Engineer: The target is a DUF4258 domain-containing protein from the Patescibacteria group: MIIVERKPEKILWTEHSKRKMRYYRLSEGKVLRVLRRPDRKEEGIAPKTIAVMQKSGTKKRPTEIWMMYQIKNEKLRKVIIISAWRYPGISPIGEKLPIPIDILEELSDLIN

The starting nanobody, numbered sequentially along its chain, is: QVQLVESGGGVVQPGRSLRLSCAASGFIFSLGTMGWYRQAPGKQRELVASILIYYGDTNYADSVKGRFTISRDNSKNTMYLQMNSLKPEDTAVYYCAKINRRGSGDIYIYWGQGTQVTVSS

In silico complex, binder last:
């Protein structure tokens, strides 16, 4: 009997991402939902990173939930969660990512 | 290791211009917050100008607004300070800085070695 199954995702959470998730009140489940079912996908701001977003909030108070990740090993589906945040509004397409300054500064210290 | 190397200082007459450069390494330059500080003899080090490199947003001390311009070239990992209409009160050691904010609001700064600017007749 041959069983073909998808290999599970292996999720690695950086200390930076854990701190931001606590600050923005983002559960692991919510961040993974954004990773798996994004409304928008952009090139990340750090080398070899990808940024994705889901729409959140209400029509009256729209928000976005963003996360940024790196694929460590495509065959093993190993993913490193680099950062996550909430943006209060609707970010325009074609402009720079709506990244909080503290995230920008902390990520500037990462060397790949 | 963050490294910041200033250049372009010198002695000039009032009303003249100088351009300072800061070559940076040891961090992702395009994501940094950087600035120029200066310190005159017997005075506290003060912020002259800052730039949030990713967005290009700048901020200036009131004493230099309209005379000094901070800029960057991401391809060279270099920040600049164009100093026009120099005055004797601009005389100081100028320092390149990489500015980091902690989540608590604390600021941590990496400093260059400094370059002397002297404006005198």

Analyst: All structures and binding changes here are computational predictions, not experimental observations.

Engineer: The first round is F27T, in the binder's CDR1. How does it do?

Analyst: It ranks lower than the starting design, which remains our template. Phenylalanine only grazes target S108 and D109, while threonine hydrogen-bonds to both. Neighbouring contacts shift too: binder N100 gains a bond to target D109, but binder I28 stops packing against target S108. The new bonds may not repay the loss of the ring.

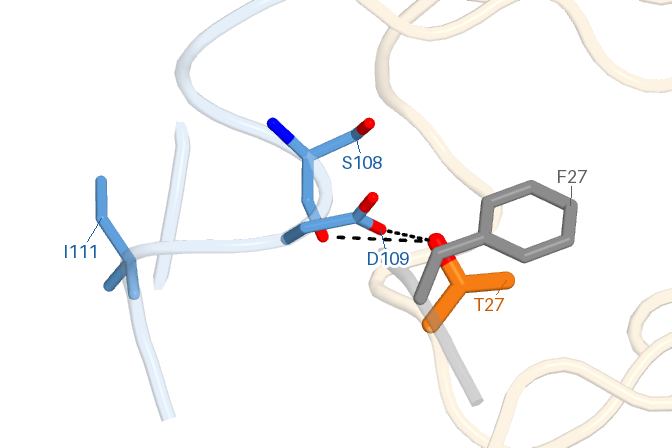
F27T is shown with the old side chain gray, the new one orange, and target S108, D109 and I111 blue. In every panel, a dashed line is a polar contact in that particular model; the description keeps to bonds found in a majority of the models.

Engineer: What about I28L, next door?

Analyst: Predicted binding is stronger, and this becomes the template. Both residues rest against target S108 and share a backbone-to-backbone hydrogen bond with it, but leucine also reaches target A46 and I111. Branching farther from the backbone probably suits that nonpolar patch.

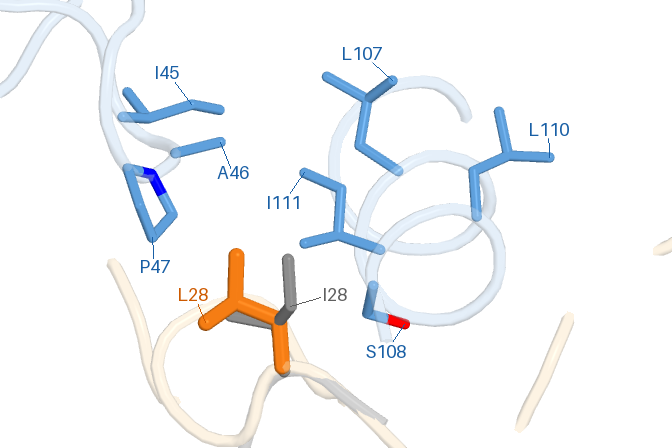
I28L is shown among target residues including A46, S108 and I111.

Engineer: And F27L on that template?

Analyst: It ranks far lower and is dropped. Phenylalanine brushes target S108, D109 and I111, whereas the leucine variant has no reliable placement on the target. Such light contacts don't explain the drop, though the ring might support the shape of CDR1.

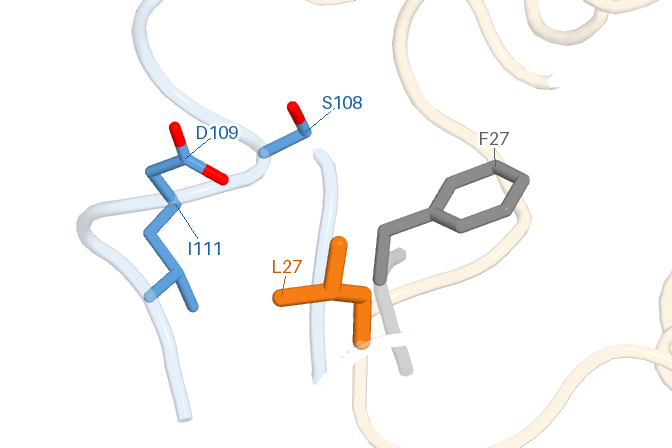
F27L appears beside target S108, D109 and I111.

Engineer: What does D57N do in CDR2?

Analyst: Predicted binding is essentially unchanged, so the template keeps aspartate. Neither residue makes lasting contact with the target, which may be why removing the negative charge matters so little.

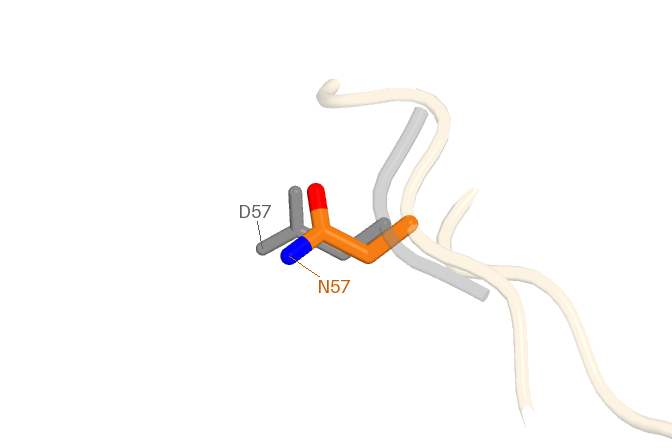
D57N is shown with no target residue near enough to draw.

Engineer: How does N100L fare in CDR3?

Analyst: The mutation is predicted to weaken binding and isn't kept. Asparagine skims target E105 and D109, while leucine packs against E105. A hydrocarbon side chain offers these acidic residues no hydrogen bond, so it may be a poor match despite the closer contact.

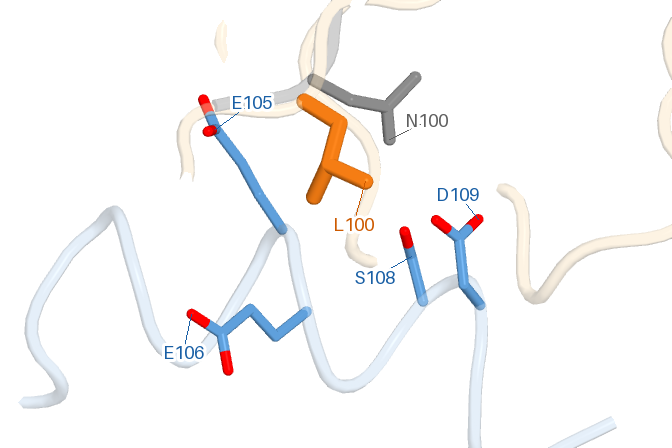
N100L is shown with target E105, E106, S108 and D109.

Engineer: Suppose L28F and L31R in CDR1 come together with Y55E in CDR2?

Analyst: The combination ranks lower, and the template stands. Originally the two leucines cover a patch including target I45, A46, L107 and I111, and the tyrosine bonds to the target backbone at L97 and I99. The variant docks differently: binder F28 has no stable contact, R31 forms a salt bridge with target E74, and E55 just grazes target I50 and I71. No single mutation can be blamed.

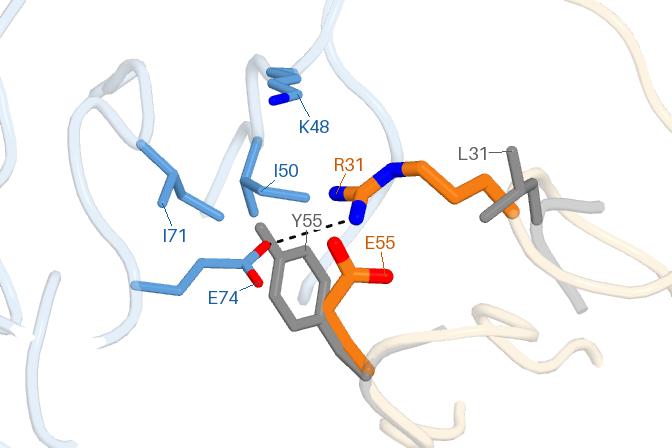
L31R and Y55E are shown near target K48, I50, I71 and E74, with the old binder overlaid on the new pose.

Engineer: What happens with L31I alone?

Analyst: It ranks about level with the template, so leucine stays. Either isomer lies against target I45, L104, L107 and S108, a mostly hydrophobic surface. Changes elsewhere may cancel out: binder Y108 and Y110 gain hydrogen bonds to target D109, while binder T33 and Y54 lose some packing.

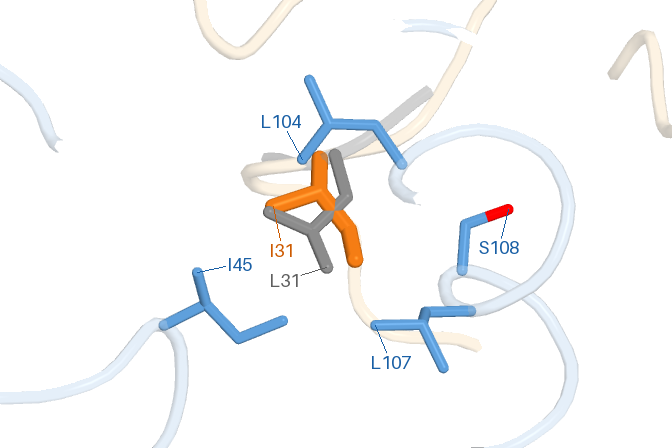
L31I is shown against target I45, L104, L107 and S108.

Engineer: How about F27H in CDR1?

Analyst: Predicted binding is much weaker, and phenylalanine is retained. Histidine exchanges the light contacts with target S108, D109 and I111 for a faint one with N112. Binder L28 also loses its backbone bond to target S108 and its packing on A46. Taken with threonine and leucine, this suggests that a large, nonpolar ring helps position the loop.

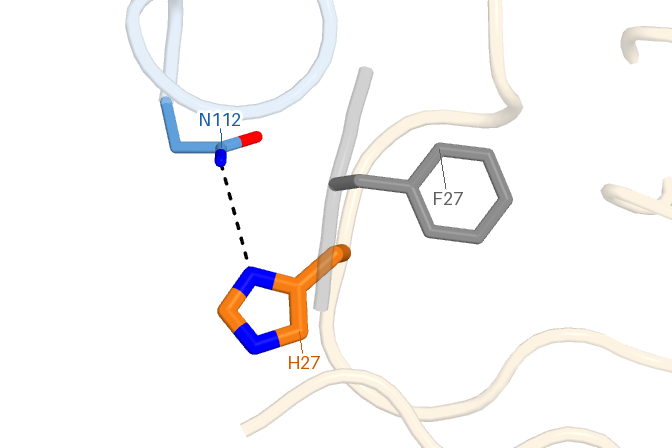
F27H appears near target N112, with the old binder superimposed on the new pose.

Engineer: And S30G, in the same loop?

Analyst: That ranks lower and is set aside. Neither serine nor glycine holds a steady contact with the target, so contacts offer no explanation. Glycine might make the loop too flexible.

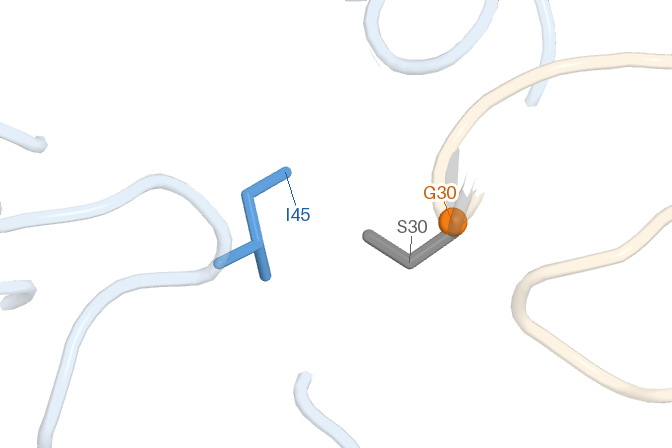
S30G is shown with target I45.

Engineer: What comes of Y54W in CDR2?

Analyst: It is predicted to weaken binding, so tyrosine stays. Both rings lie against target K96 and L104 and hydrogen-bond to the backbone of L97. Tryptophan gives up target I45 and packs against L97 and I99 instead. Meanwhile, binder T33 and the backbone of binder R101 lose hydrogen bonds to target E105, so accommodating the bigger ring may carry a cost elsewhere.

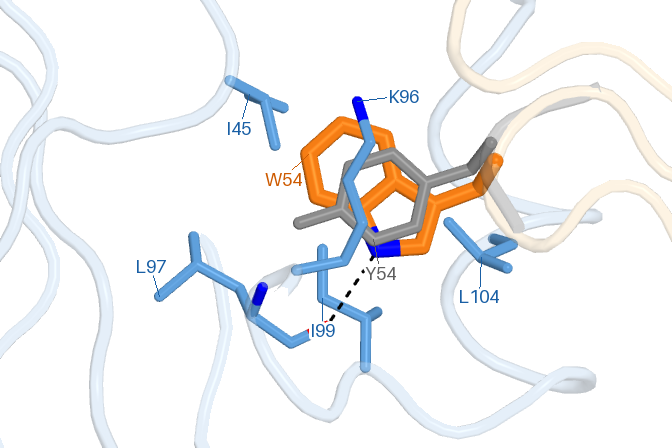
Y54W is shown with target I45, K96, L97, I99 and L104.

Engineer: Where does T33S, in CDR1, rank?

Analyst: About the same as the template, which keeps threonine. Serine preserves both the hydrogen bond and the packing with target E105, although binder L31 loses touch with target L104. The hydroxyl seems to matter more than threonine's methyl group.

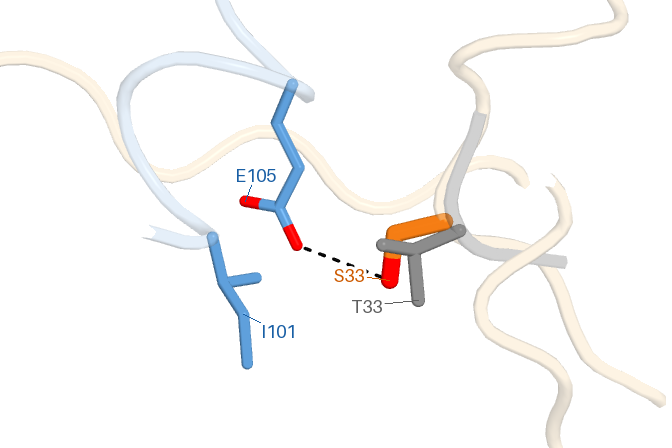
T33S appears beside target I101 and E105.

Engineer: What about G32N, one residue earlier?

Analyst: This one ranks far lower and is discarded. Glycine makes only glancing contact with target S108, and the asparagine variant cannot be placed with confidence. There may be no room for a side chain, or the loop may need backbone angles that favor glycine.

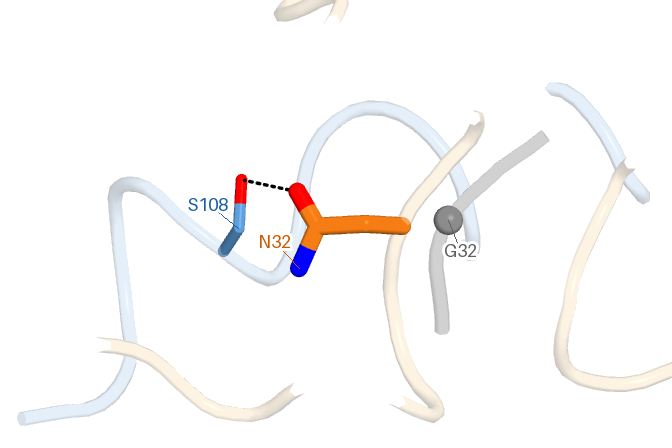
G32N is shown next to target S108.

Engineer: In CDR3, what is the effect of N100P?

Analyst: It is predicted to weaken binding greatly, so the template is unchanged. Asparagine lightly touches target E105 and D109, but no dependable complex emerges with proline. Its ring restricts the backbone and removes the amide hydrogen, which could distort the loop.

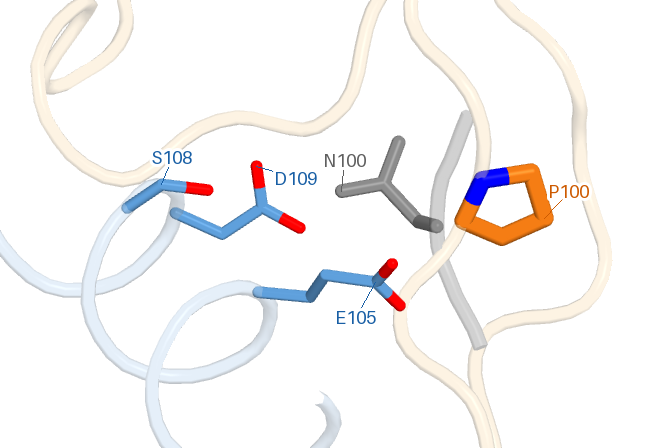
N100P is overlaid on the earlier design's pose, near target E105, S108 and D109.

Engineer: And T33Y in CDR1?

Analyst: Predicted binding is weaker, and threonine stays. Tyrosine still packs against target E105 but no longer hydrogen-bonds to it. Binder L31 loses target L104 as well, though serine caused that without penalty. The likelier lesson is that a short side chain puts its hydroxyl where the glutamate can use it.

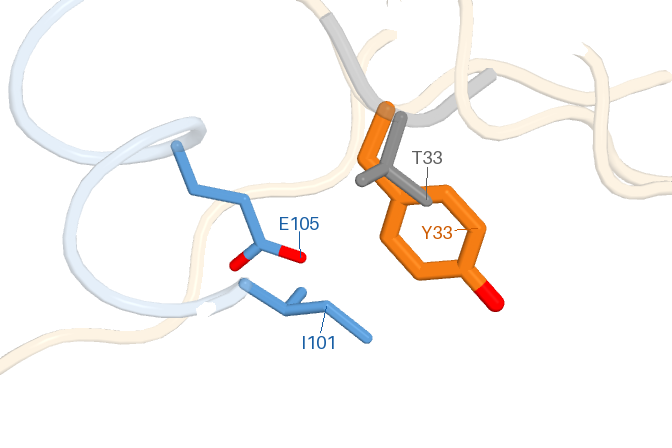
T33Y is shown with target I101 and E105.

Engineer: How does Y55K do in CDR2?

Analyst: It ranks much lower and isn't carried forward. Tyrosine rests on target K96 and L104 and bonds to the backbone of L97 and I99. With lysine, the binder's placement is uncertain. A flexible, charged chain probably cannot replace both ring and hydroxyl, especially beside the target's positive K96.

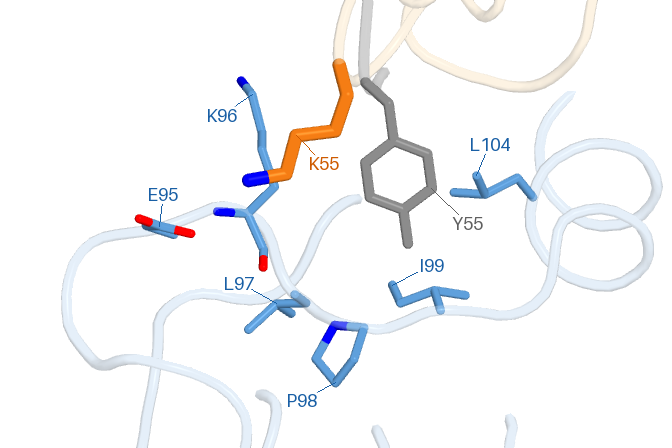
Y55K is laid onto the earlier design's pose, among target residues including K96, L97, I99 and L104.

Engineer: What if L28I, D57N and N100S are combined, one in each CDR?

Analyst: Together they are predicted to strengthen binding, and all three enter the template. Binder S100 hydrogen-bonds to target D109, which asparagine only brushed. Binder R101 adds packing on target D102 and E106 while losing its backbone bond to E105, and the backbone of binder G103 bonds to target R19. Binder I28 gives up target A46 and I111, and binder N57 still has no steady contact. The changes around CDR3 are a plausible source of the gain, but N100S has no round of its own, so the credit belongs to the set.

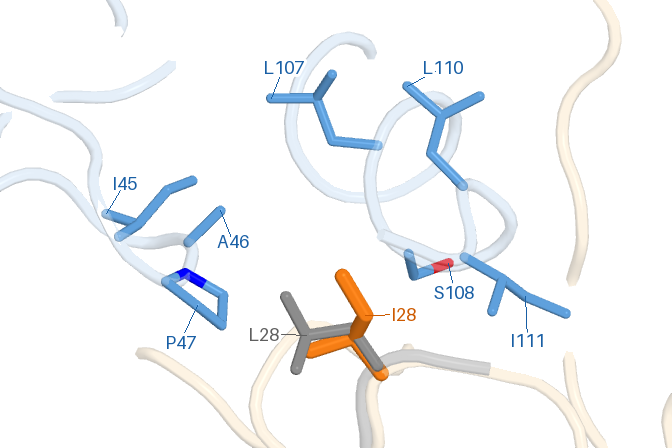
L28I is shown among target residues including A46, S108 and I111.

Engineer: How does L31I fare in this background?

Analyst: It ranks higher and joins the template. Here leucine contacts target I45, L107 and S108 but misses L104, which isoleucine reaches, although binder Y54 loses target I45. When the same mutation made no difference earlier, leucine already touched L104. That may explain why the result depends on the background.

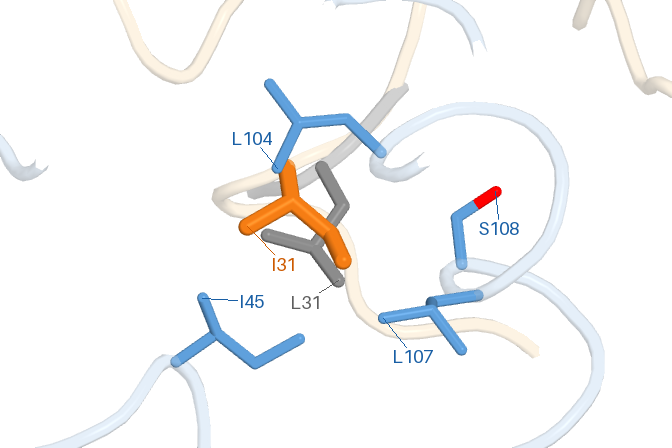
L31I appears with target I45, L104, L107 and S108.

Engineer: And I28L on top of that?

Analyst: Predicted binding is stronger, so leucine is adopted. Both isomers keep the backbone bond to target S108 and pack against I111, but leucine also meets target I45. As before, its shape seems to cover more of the nonpolar surface.

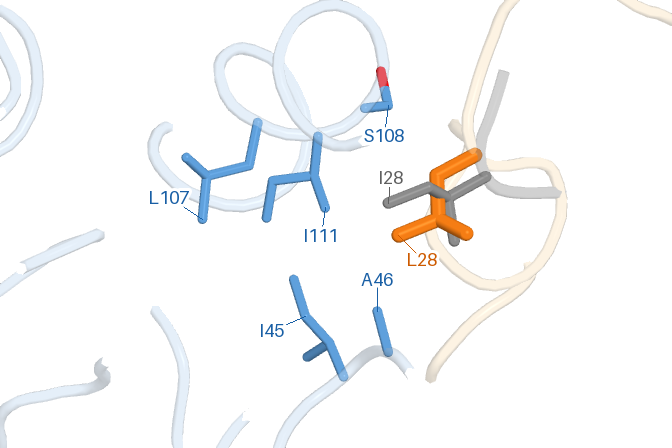
I28L is shown with target I45, A46, L107, S108 and I111.

Engineer: Which design is best overall?

Analyst: That one, which ranks far higher than the start and has a confidently predicted interface. It carries I28L, L31I, D57N and N100S: QVQLVESGGGVVQPGRSLRLSCAASGFLFSIGTMGWYRQAPGKQRELVASILIYYGNTNYADSVKGRFTISRDNSKNTMYLQMNSLKPEDTAVYYCAKISRRGSGDIYIYWGQGTQVTVSS

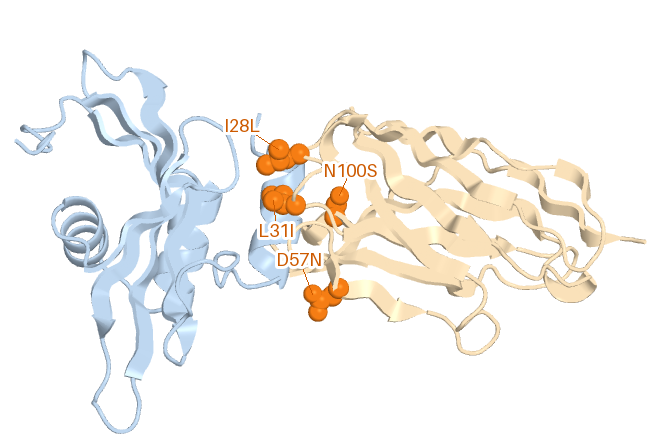
The final complex shows the target in pale blue and the binder in pale orange, with the side chains changed by I28L, L31I, D57N and N100S as orange spheres.

Engineer: So what does this target want from a binder?

Analyst: The predictions favor branched hydrophobic side chains in CDR1. Binder L28 covers target I45 and I111 while its backbone bonds to S108, and binder I31 lies between target I45 and the helix bearing L104 and L107. In CDR2, binder L52 meets target I101, and tyrosines at 54 and 55 pair ring packing with hydrogen bonds to the target's loop backbone around L97.

The acidic side of the helix is best matched by polar partners. A small hydroxyl residue at binder position 33 bonds to target E105, and binder S100 bonds to target D109. Binder K98 and R101 form salt bridges with target D109 and E105 respectively, though neither is varied here.

The predictions also favor keeping binder F27, S30 and G32, despite how little they touch the target. They argue against bulkier rings at binder positions 33 and 54, lysine at 55, and leucine or proline at 100.